# Recognition of an archaeal cupin domain by a nanobody

The target was an archaeal protein containing a cupin type-2 domain, and the binder was a nanobody (VHH) of 121 residues.

Target sequence: MSRIEVVRGSELGVGDSTQGIIRRKAFDSETAIVSLSQVAPGIVSGWHHHGTRQLYGFIVSGRLQLEYFLSKQEIADLNVGDFFYIPAELVHRDLNPNKDRELVVVNILVGSGPAVINVDSPSGKIR

Starting nanobody sequence: EVQLVESGGGLVQPGGSLRLSCAASGFSISDALYIGWVRRAPGKGEELVAYIFMIIGLTDYADSVKGRFTISADISKNTAYLQMNSLRVEDTAVYYCAKLKNVFFIGFDHWGQGTLVTVSS

Predicted starting complex, target first:
Amino acid sequence: MSRIEVVRGSELGVGDSTQGIIRRKAFDSETAIVSLSQVAPGIVSGWHHHGTRQLYGFIVSGRLQLEYFLSKQEIADLNVGDFFYIPAELVHRDLNPNKDRELVVVNILVGSGPAVINVDSPSGKIR
Amino acid sequence: EVQLVESGGGLVQPGGSLRLSCAASGFSISDALYIGWVRRAPGKGEELVAYIFMIIGLTDYADSVKGRFTISADISKNTAYLQMNSLRVEDTAVYYCAKLKNVFFIGFDHWGQGTLVTVSS
């Protein structure tokens, strides 16, 4: 029997956290993962993509820089209130450029498969 | 001017309880990213023992105090609290209320003057 599910922000648990990033999962279903991340000041992630999943995000607090490559280096610079979209299989990395302010971001990963696939670098695209 | 004034410290026996208060002025605590309690024990560095993630109302604790301490806030009084139960000698410290920009490391944020908690027989 289907019902509206509510997850209270005050009751979010710590999910799959990594050094410098606390992930708090709200939903993890067959079609989507919905989470809130607290990202330490100065964090630079490794290069990664989300496999076949598409990522929609929203900046709750702080600043996010997304670095990726097409024909050359691209940087998306995001501030509080911004929404963003990362296509499936696009290699990128995340930067919190603030030295003392945390980044708080909501992520919605649509689809199935691994949430994160780490890669050594975008060297195949950079040369 | 941002100010935080702690109160409620004192001398207590092991197993006892204390409730600390933090009166904020110059800002609304509901506008902070984090409000937390940091303690400094004799001969030791700072430890973030509890915080409220204000945007979502979530609280979190250091392992050393989990299950014994409870942080809370009363927005209408612009005041945060730390309820300390089952106190131990190792909880002896100066306790500071802090407006924090992050919970990963303790840096140059707004701090109160501190209130001394002594747990001893």

The site on the target combined β-strands, bearing Ile22, Arg24, Leu36, Gln38 and Val104, with loops around Ser10, Pro41 and Lys99 to Glu102. Numbering runs sequentially along each chain and follows no antibody scheme. All structures and binding effects described here were computed, and none was measured experimentally.

## 1. I56N

With I56N in the binder's CDR2, predicted binding fell far below that of the starting design. Ile56 had rested against target Gly9 and shared a backbone hydrogen bond with target Ser10. The variant could not be placed reliably on the target. Since asparagine can make the same backbone bond, the loss of nonpolar surface was the more plausible cause.

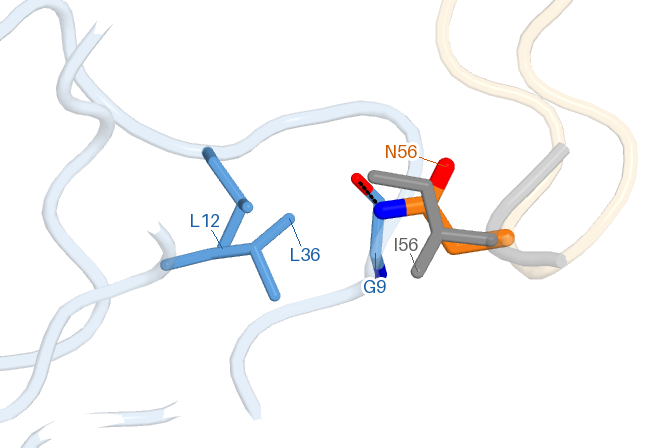
The I56N change, with the old side chain in gray, the new one in orange, and target Gly9, Leu12 and Leu36 in blue. Dashes in these pictures mark polar contacts in a single prediction; some don't hold up in repeat predictions, and the text doesn't count them.

## 2. K101E

The K101E variant likely bound on a par with the current lead, still the starting design, and was not retained. In CDR3, Lys101 had formed a salt bridge with target Asp100, whereas glutamate paired with target Arg101. The backbone hydrogen bond to target Glu102 persisted. This target loop apparently offered a partner for either charge.

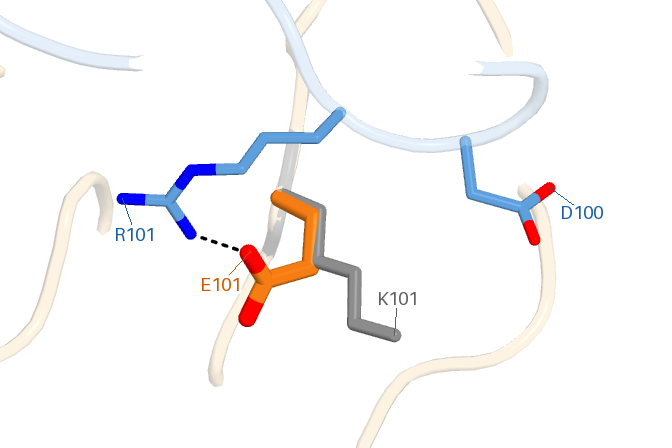
The K101E change beside target Asp100 and Arg101.

## 3. F53L

Against the current lead, F53L won on predicted binding and was carried forward. Phe53 in CDR2 had touched target Leu36, Gln38 and Val104, of which leucine kept only Val104. Meanwhile, binder Tyr51 gained a hydrogen bond to target Gln38, and binder Leu58 lost contact with target Ser10. The smaller hydrophobic side chain may have let its neighbors settle better against the strands.

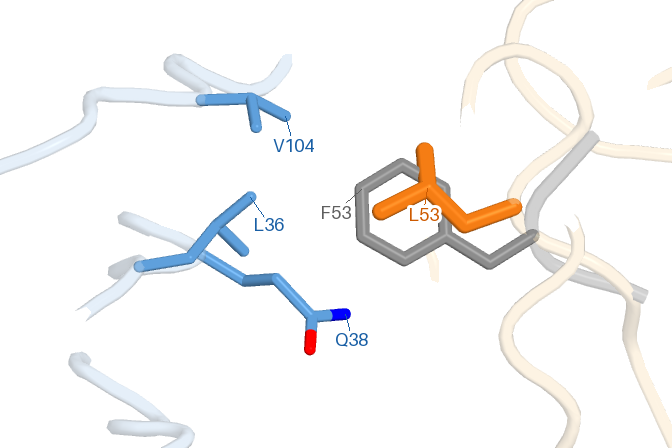
The F53L change with target Leu36, Gln38 and Val104.

## 4. F104P

For F104P, the computed verdict on binding was strongly unfavorable. Phe104 in CDR3 had nestled among target Gly20, Ile22, Gln38, Val39, Ala40 and Glu102, and no dependable binding mode emerged without it. Proline probably could not cover this broad surface, and its constrained backbone may also have distorted the loop.

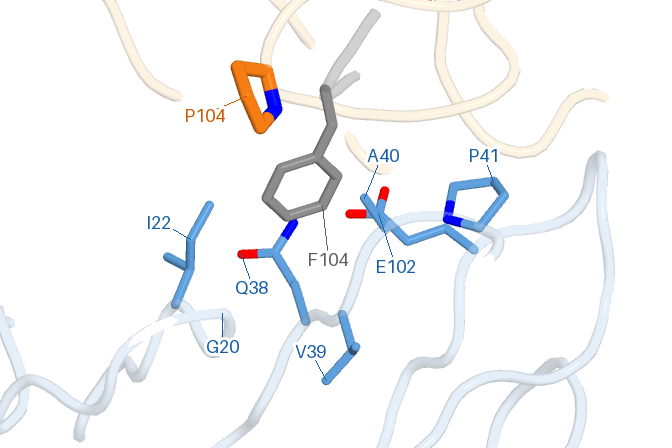
The F104P change amid target Gly20, Ile22, Gln38 to Pro41, and Glu102.

## 5. Y34N

After Y34N, modelled binding deteriorated sharply. Tyr34 in CDR1 had hydrogen-bonded to target Gln38 and Glu102 while lying against the latter. The variant's placement was uncertain, but asparagine, although able to form hydrogen bonds, may have lacked the reach and surface of a ring.

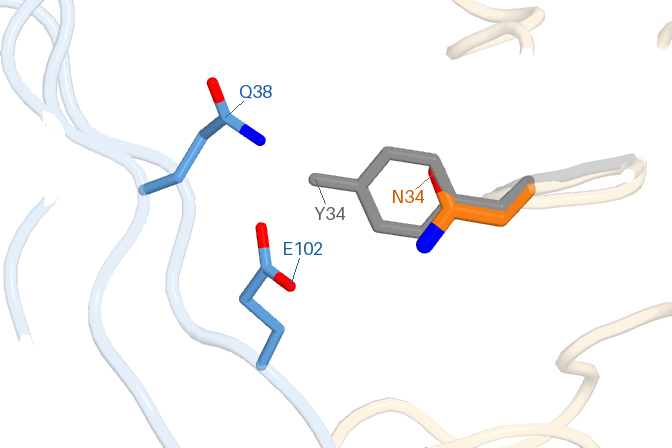
The Y34N variant laid onto the earlier design's pose, with target Gln38 and Glu102.

## 6. L58S

Introduced into the current lead, L58S severely impaired predicted binding. Leu58 in CDR2 had leaned on target Leu12 and Arg24, whereas serine only grazed target Gly9, Ser10 and Arg24. New contacts from binder Leu53 to target Gln38 and from binder Ile56 to target Leu36 did not compensate, suggesting that the position needed nonpolar bulk.

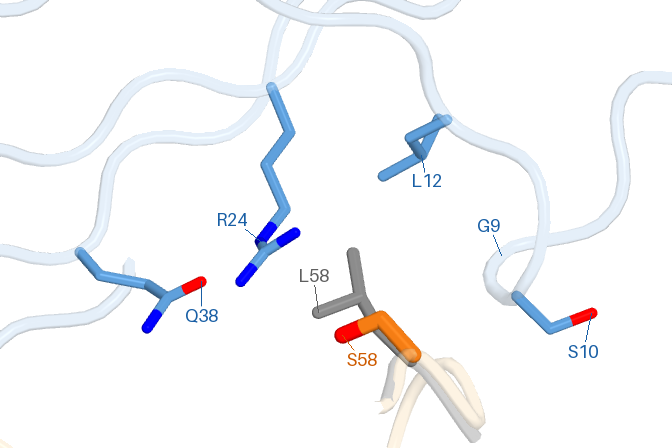
The L58S change near target Gly9, Ser10, Leu12 and Arg24.

## 7. L58N

With L58N on the binder, expected binding dropped far below that of the current lead. No trustworthy model showed what replaced leucine's contacts with target Leu12 and Arg24. Asparagine is roughly leucine's shape, so its polarity was the likelier problem.

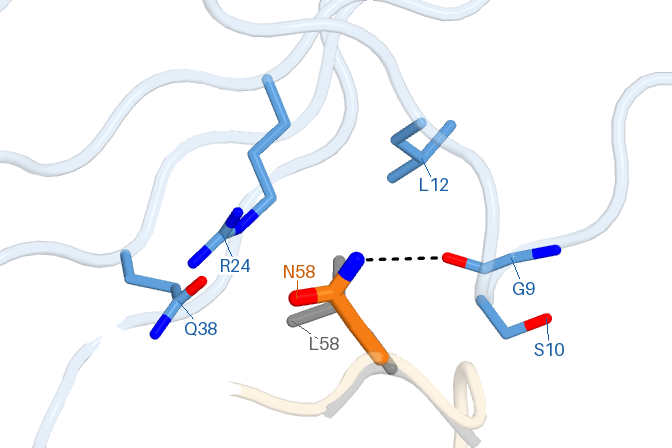
The L58N change near target Ser10, Leu12, Arg24 and Gln38.

## 8. N102H

The N102H variant was predicted to bind much more loosely than the current lead. Histidine preserved this CDR3 position's contacts with target Pro41 and Glu102 but lost asparagine's hydrogen bond to the backbone of target Asp100. The bond from binder Tyr51 to target Gln38 also disappeared. Covering the same surface seemed a poor substitute for a well-placed amide.

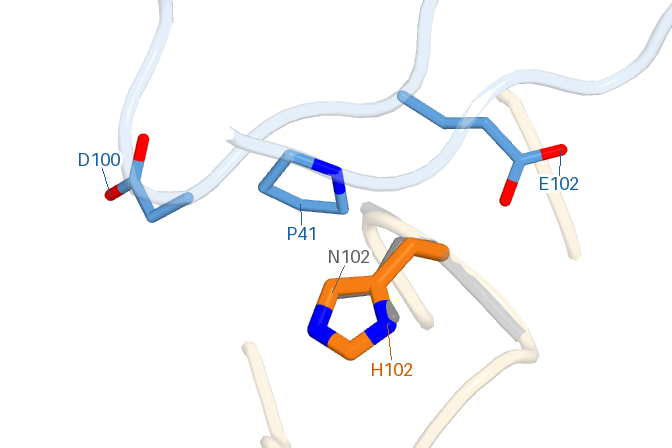
The N102H change with target Pro41, Asp100 and Glu102.

## 9. N102Y

Against the current lead, N102Y lost heavily on computed binding. The complex was too uncertain for new contacts to be assigned. Tyrosine was plausibly too large for the space where asparagine had met target Pro41 and bonded to the backbone of target Asp100.

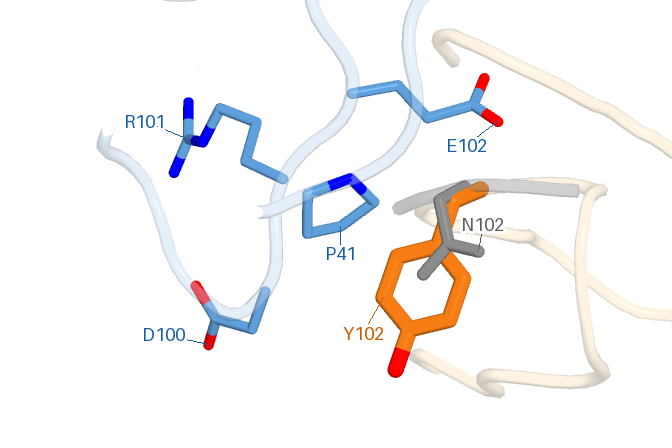
The N102Y change with target Pro41, Asp100, Arg101 and Glu102.

## 10. N102K

For N102K, the predicted effect on binding was highly unfavorable, and no convincing arrangement of the complex was found. Lysine might seem suited to the acidic target Asp100 and Glu102. Asparagine's hydrogen bond, however, had been to the backbone, so geometry probably mattered more than charge.

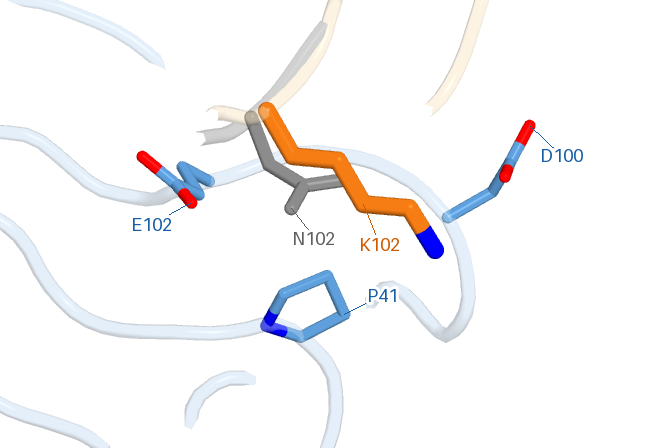
The N102K change beside target Pro41, Asp100 and Glu102.

## 11. V103R

After V103R, modelled binding deteriorated. The backbone of Val103 in CDR3 had hydrogen-bonded to target Glu102; arginine instead lay against that residue and formed a salt bridge with it. Binder Ile106 also reached target Asp100. However, binder Ile56 lost its backbone bond to target Ser10, and binder Leu58 and Asn102 parted from target Leu12 and Glu102, respectively. The new ion pair apparently came at the expense of the wider fit.

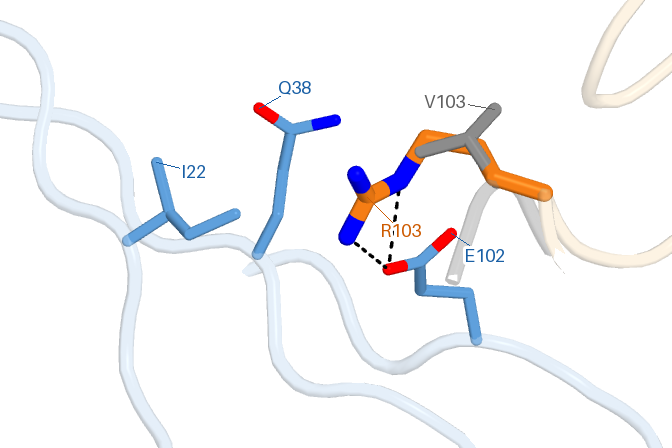
The V103R change with target Ile22, Gln38 and Glu102.

## 12. L58D

Placed in the current lead, L58D greatly weakened predicted binding. Leucine had contacted target Leu12 and Arg24, and although aspartate could in principle pair with that arginine, the variant found no well-defined position. Removing water from a carboxylate beside target Leu12 may have cost more than any pairing returned.

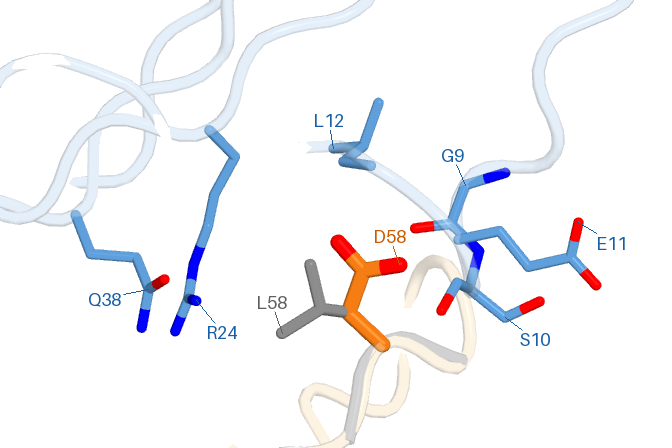
The L58D variant laid onto the earlier design's pose, with target Gly9 to Leu12, Arg24 and Gln38.

## 13. Y34H

With Y34H on the binder, predicted binding rose, and Y34H/F53L became the current lead. Histidine kept tyrosine's hydrogen bond and close contact with target Glu102 but gave up the bond to target Gln38. Binder Tyr51 also lost its bond to Gln38, while binder Leu53 shifted from target Val104 to Gln38. Taken with Y34N, this suggested that a compact polar ring against Glu102 mattered more than hydrogen bonds to Gln38, although the contacts alone did not explain the gain.

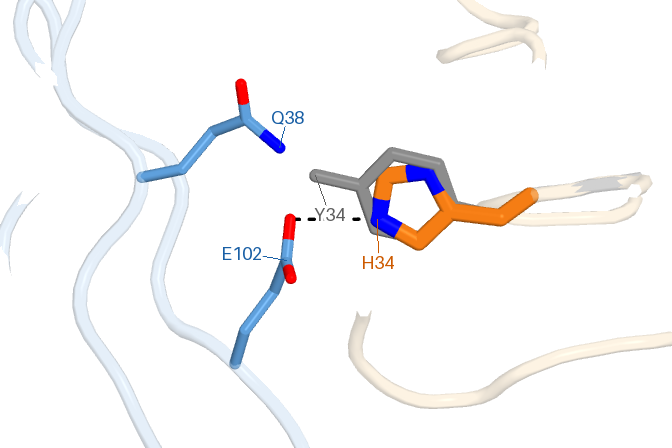
The Y34H change with target Gln38 and Glu102.

## 14. F105Y

The F105Y variant was expected to bind about as tightly as the current lead and was not kept. In CDR3, either ring rested on target Pro41, and tyrosine added a hydrogen bond to the backbone of target Lys99. That bond may merely have replaced comparable bonds to water.

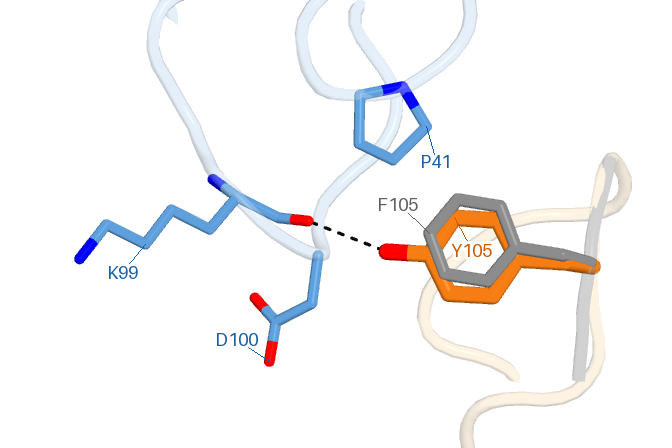
The F105Y change beside target Pro41, Lys99 and Asp100.

## 15. I56L

Against the current lead, I56L roughly tied on predicted binding, so isoleucine stayed. Leucine preserved the contact with target Gly9 and the backbone bond to target Ser10, and also reached target Leu36. Alongside I56N, this implied that hydrophobic character counted for more than branching here.

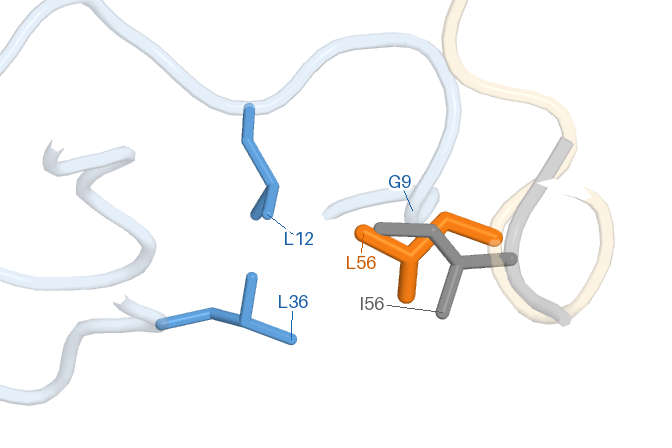
The I56L change with target Gly9, Leu12 and Leu36.

## 16. L58I

For L58I, the computed verdict on binding was unfavorable. Isoleucine kept the contact with target Arg24 but exchanged target Leu12 for Ser10, while binder Ile56 gained contact with target Leu36. The penalty was milder than for the polar replacements, suggesting that hydrophobicity helped but that leucine's shape was better for reaching Leu12.

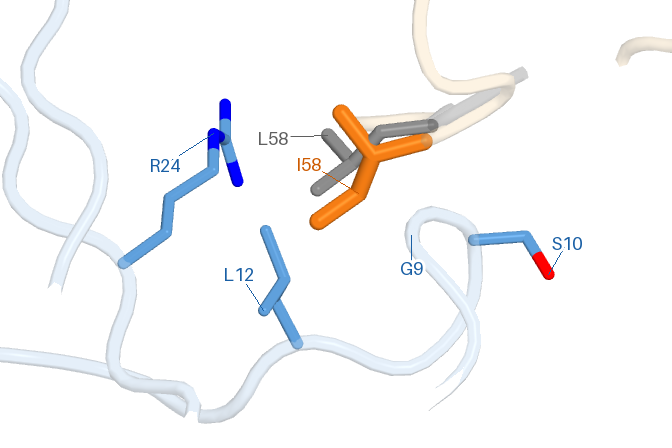
The L58I change near target Gly9, Ser10, Leu12 and Arg24.

## The resulting design

The best design overall was Y34H/F53L. Its predicted binding was far better than that of the starting nanobody, and its interface was modelled with confidence.

Final sequence: EVQLVESGGGLVQPGGSLRLSCAASGFSISDALHIGWVRRAPGKGEELVAYILMIIGLTDYADSVKGRFTISADISKNTAYLQMNSLRVEDTAVYYCAKLKNVFFIGFDHWGQGTLVTVSS

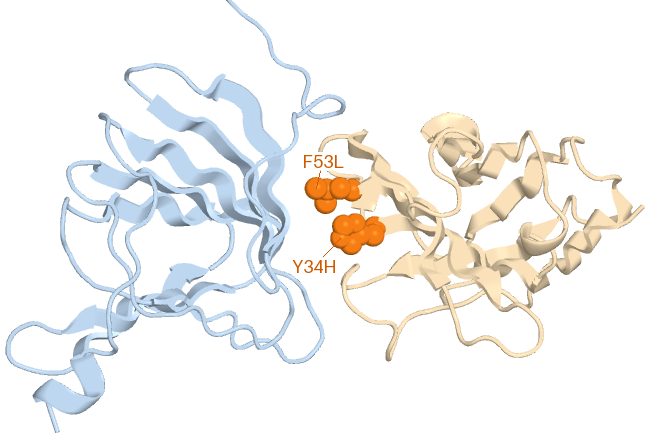
The whole final complex, with the target in pale blue, the binder in pale orange and the Y34H/F53L side chains as orange spheres.

## What this target wants from a binder

In the binder's CDR3, the predictions favored a broad aromatic side chain at 104, spanning target Ile22 and Gln38 to Ala40, and asparagine at 102, bonded to the backbone of target Asp100. In CDR1 they favored a hydrogen-bonding ring at 34 against target Glu102, with histidine ahead of tyrosine.

In CDR2 they favored aliphatic side chains: leucine at 53, isoleucine or leucine at 56, and specifically leucine at 58, against target Leu12 and Arg24. Binder Tyr51 and Asp60 also engaged target Arg24, and binder Ile55 touched target Val60, but these positions were never varied. Binder position 101 accepted lysine or glutamate, and 105 accepted phenylalanine or tyrosine.

The predictions argued against polar or charged residues on the binder at 58, asparagine at 34 or 56, larger side chains at 102, arginine at 103 and proline at 104. Overall, they favored a close fit across all three loops over the addition of an isolated salt bridge or hydrogen bond.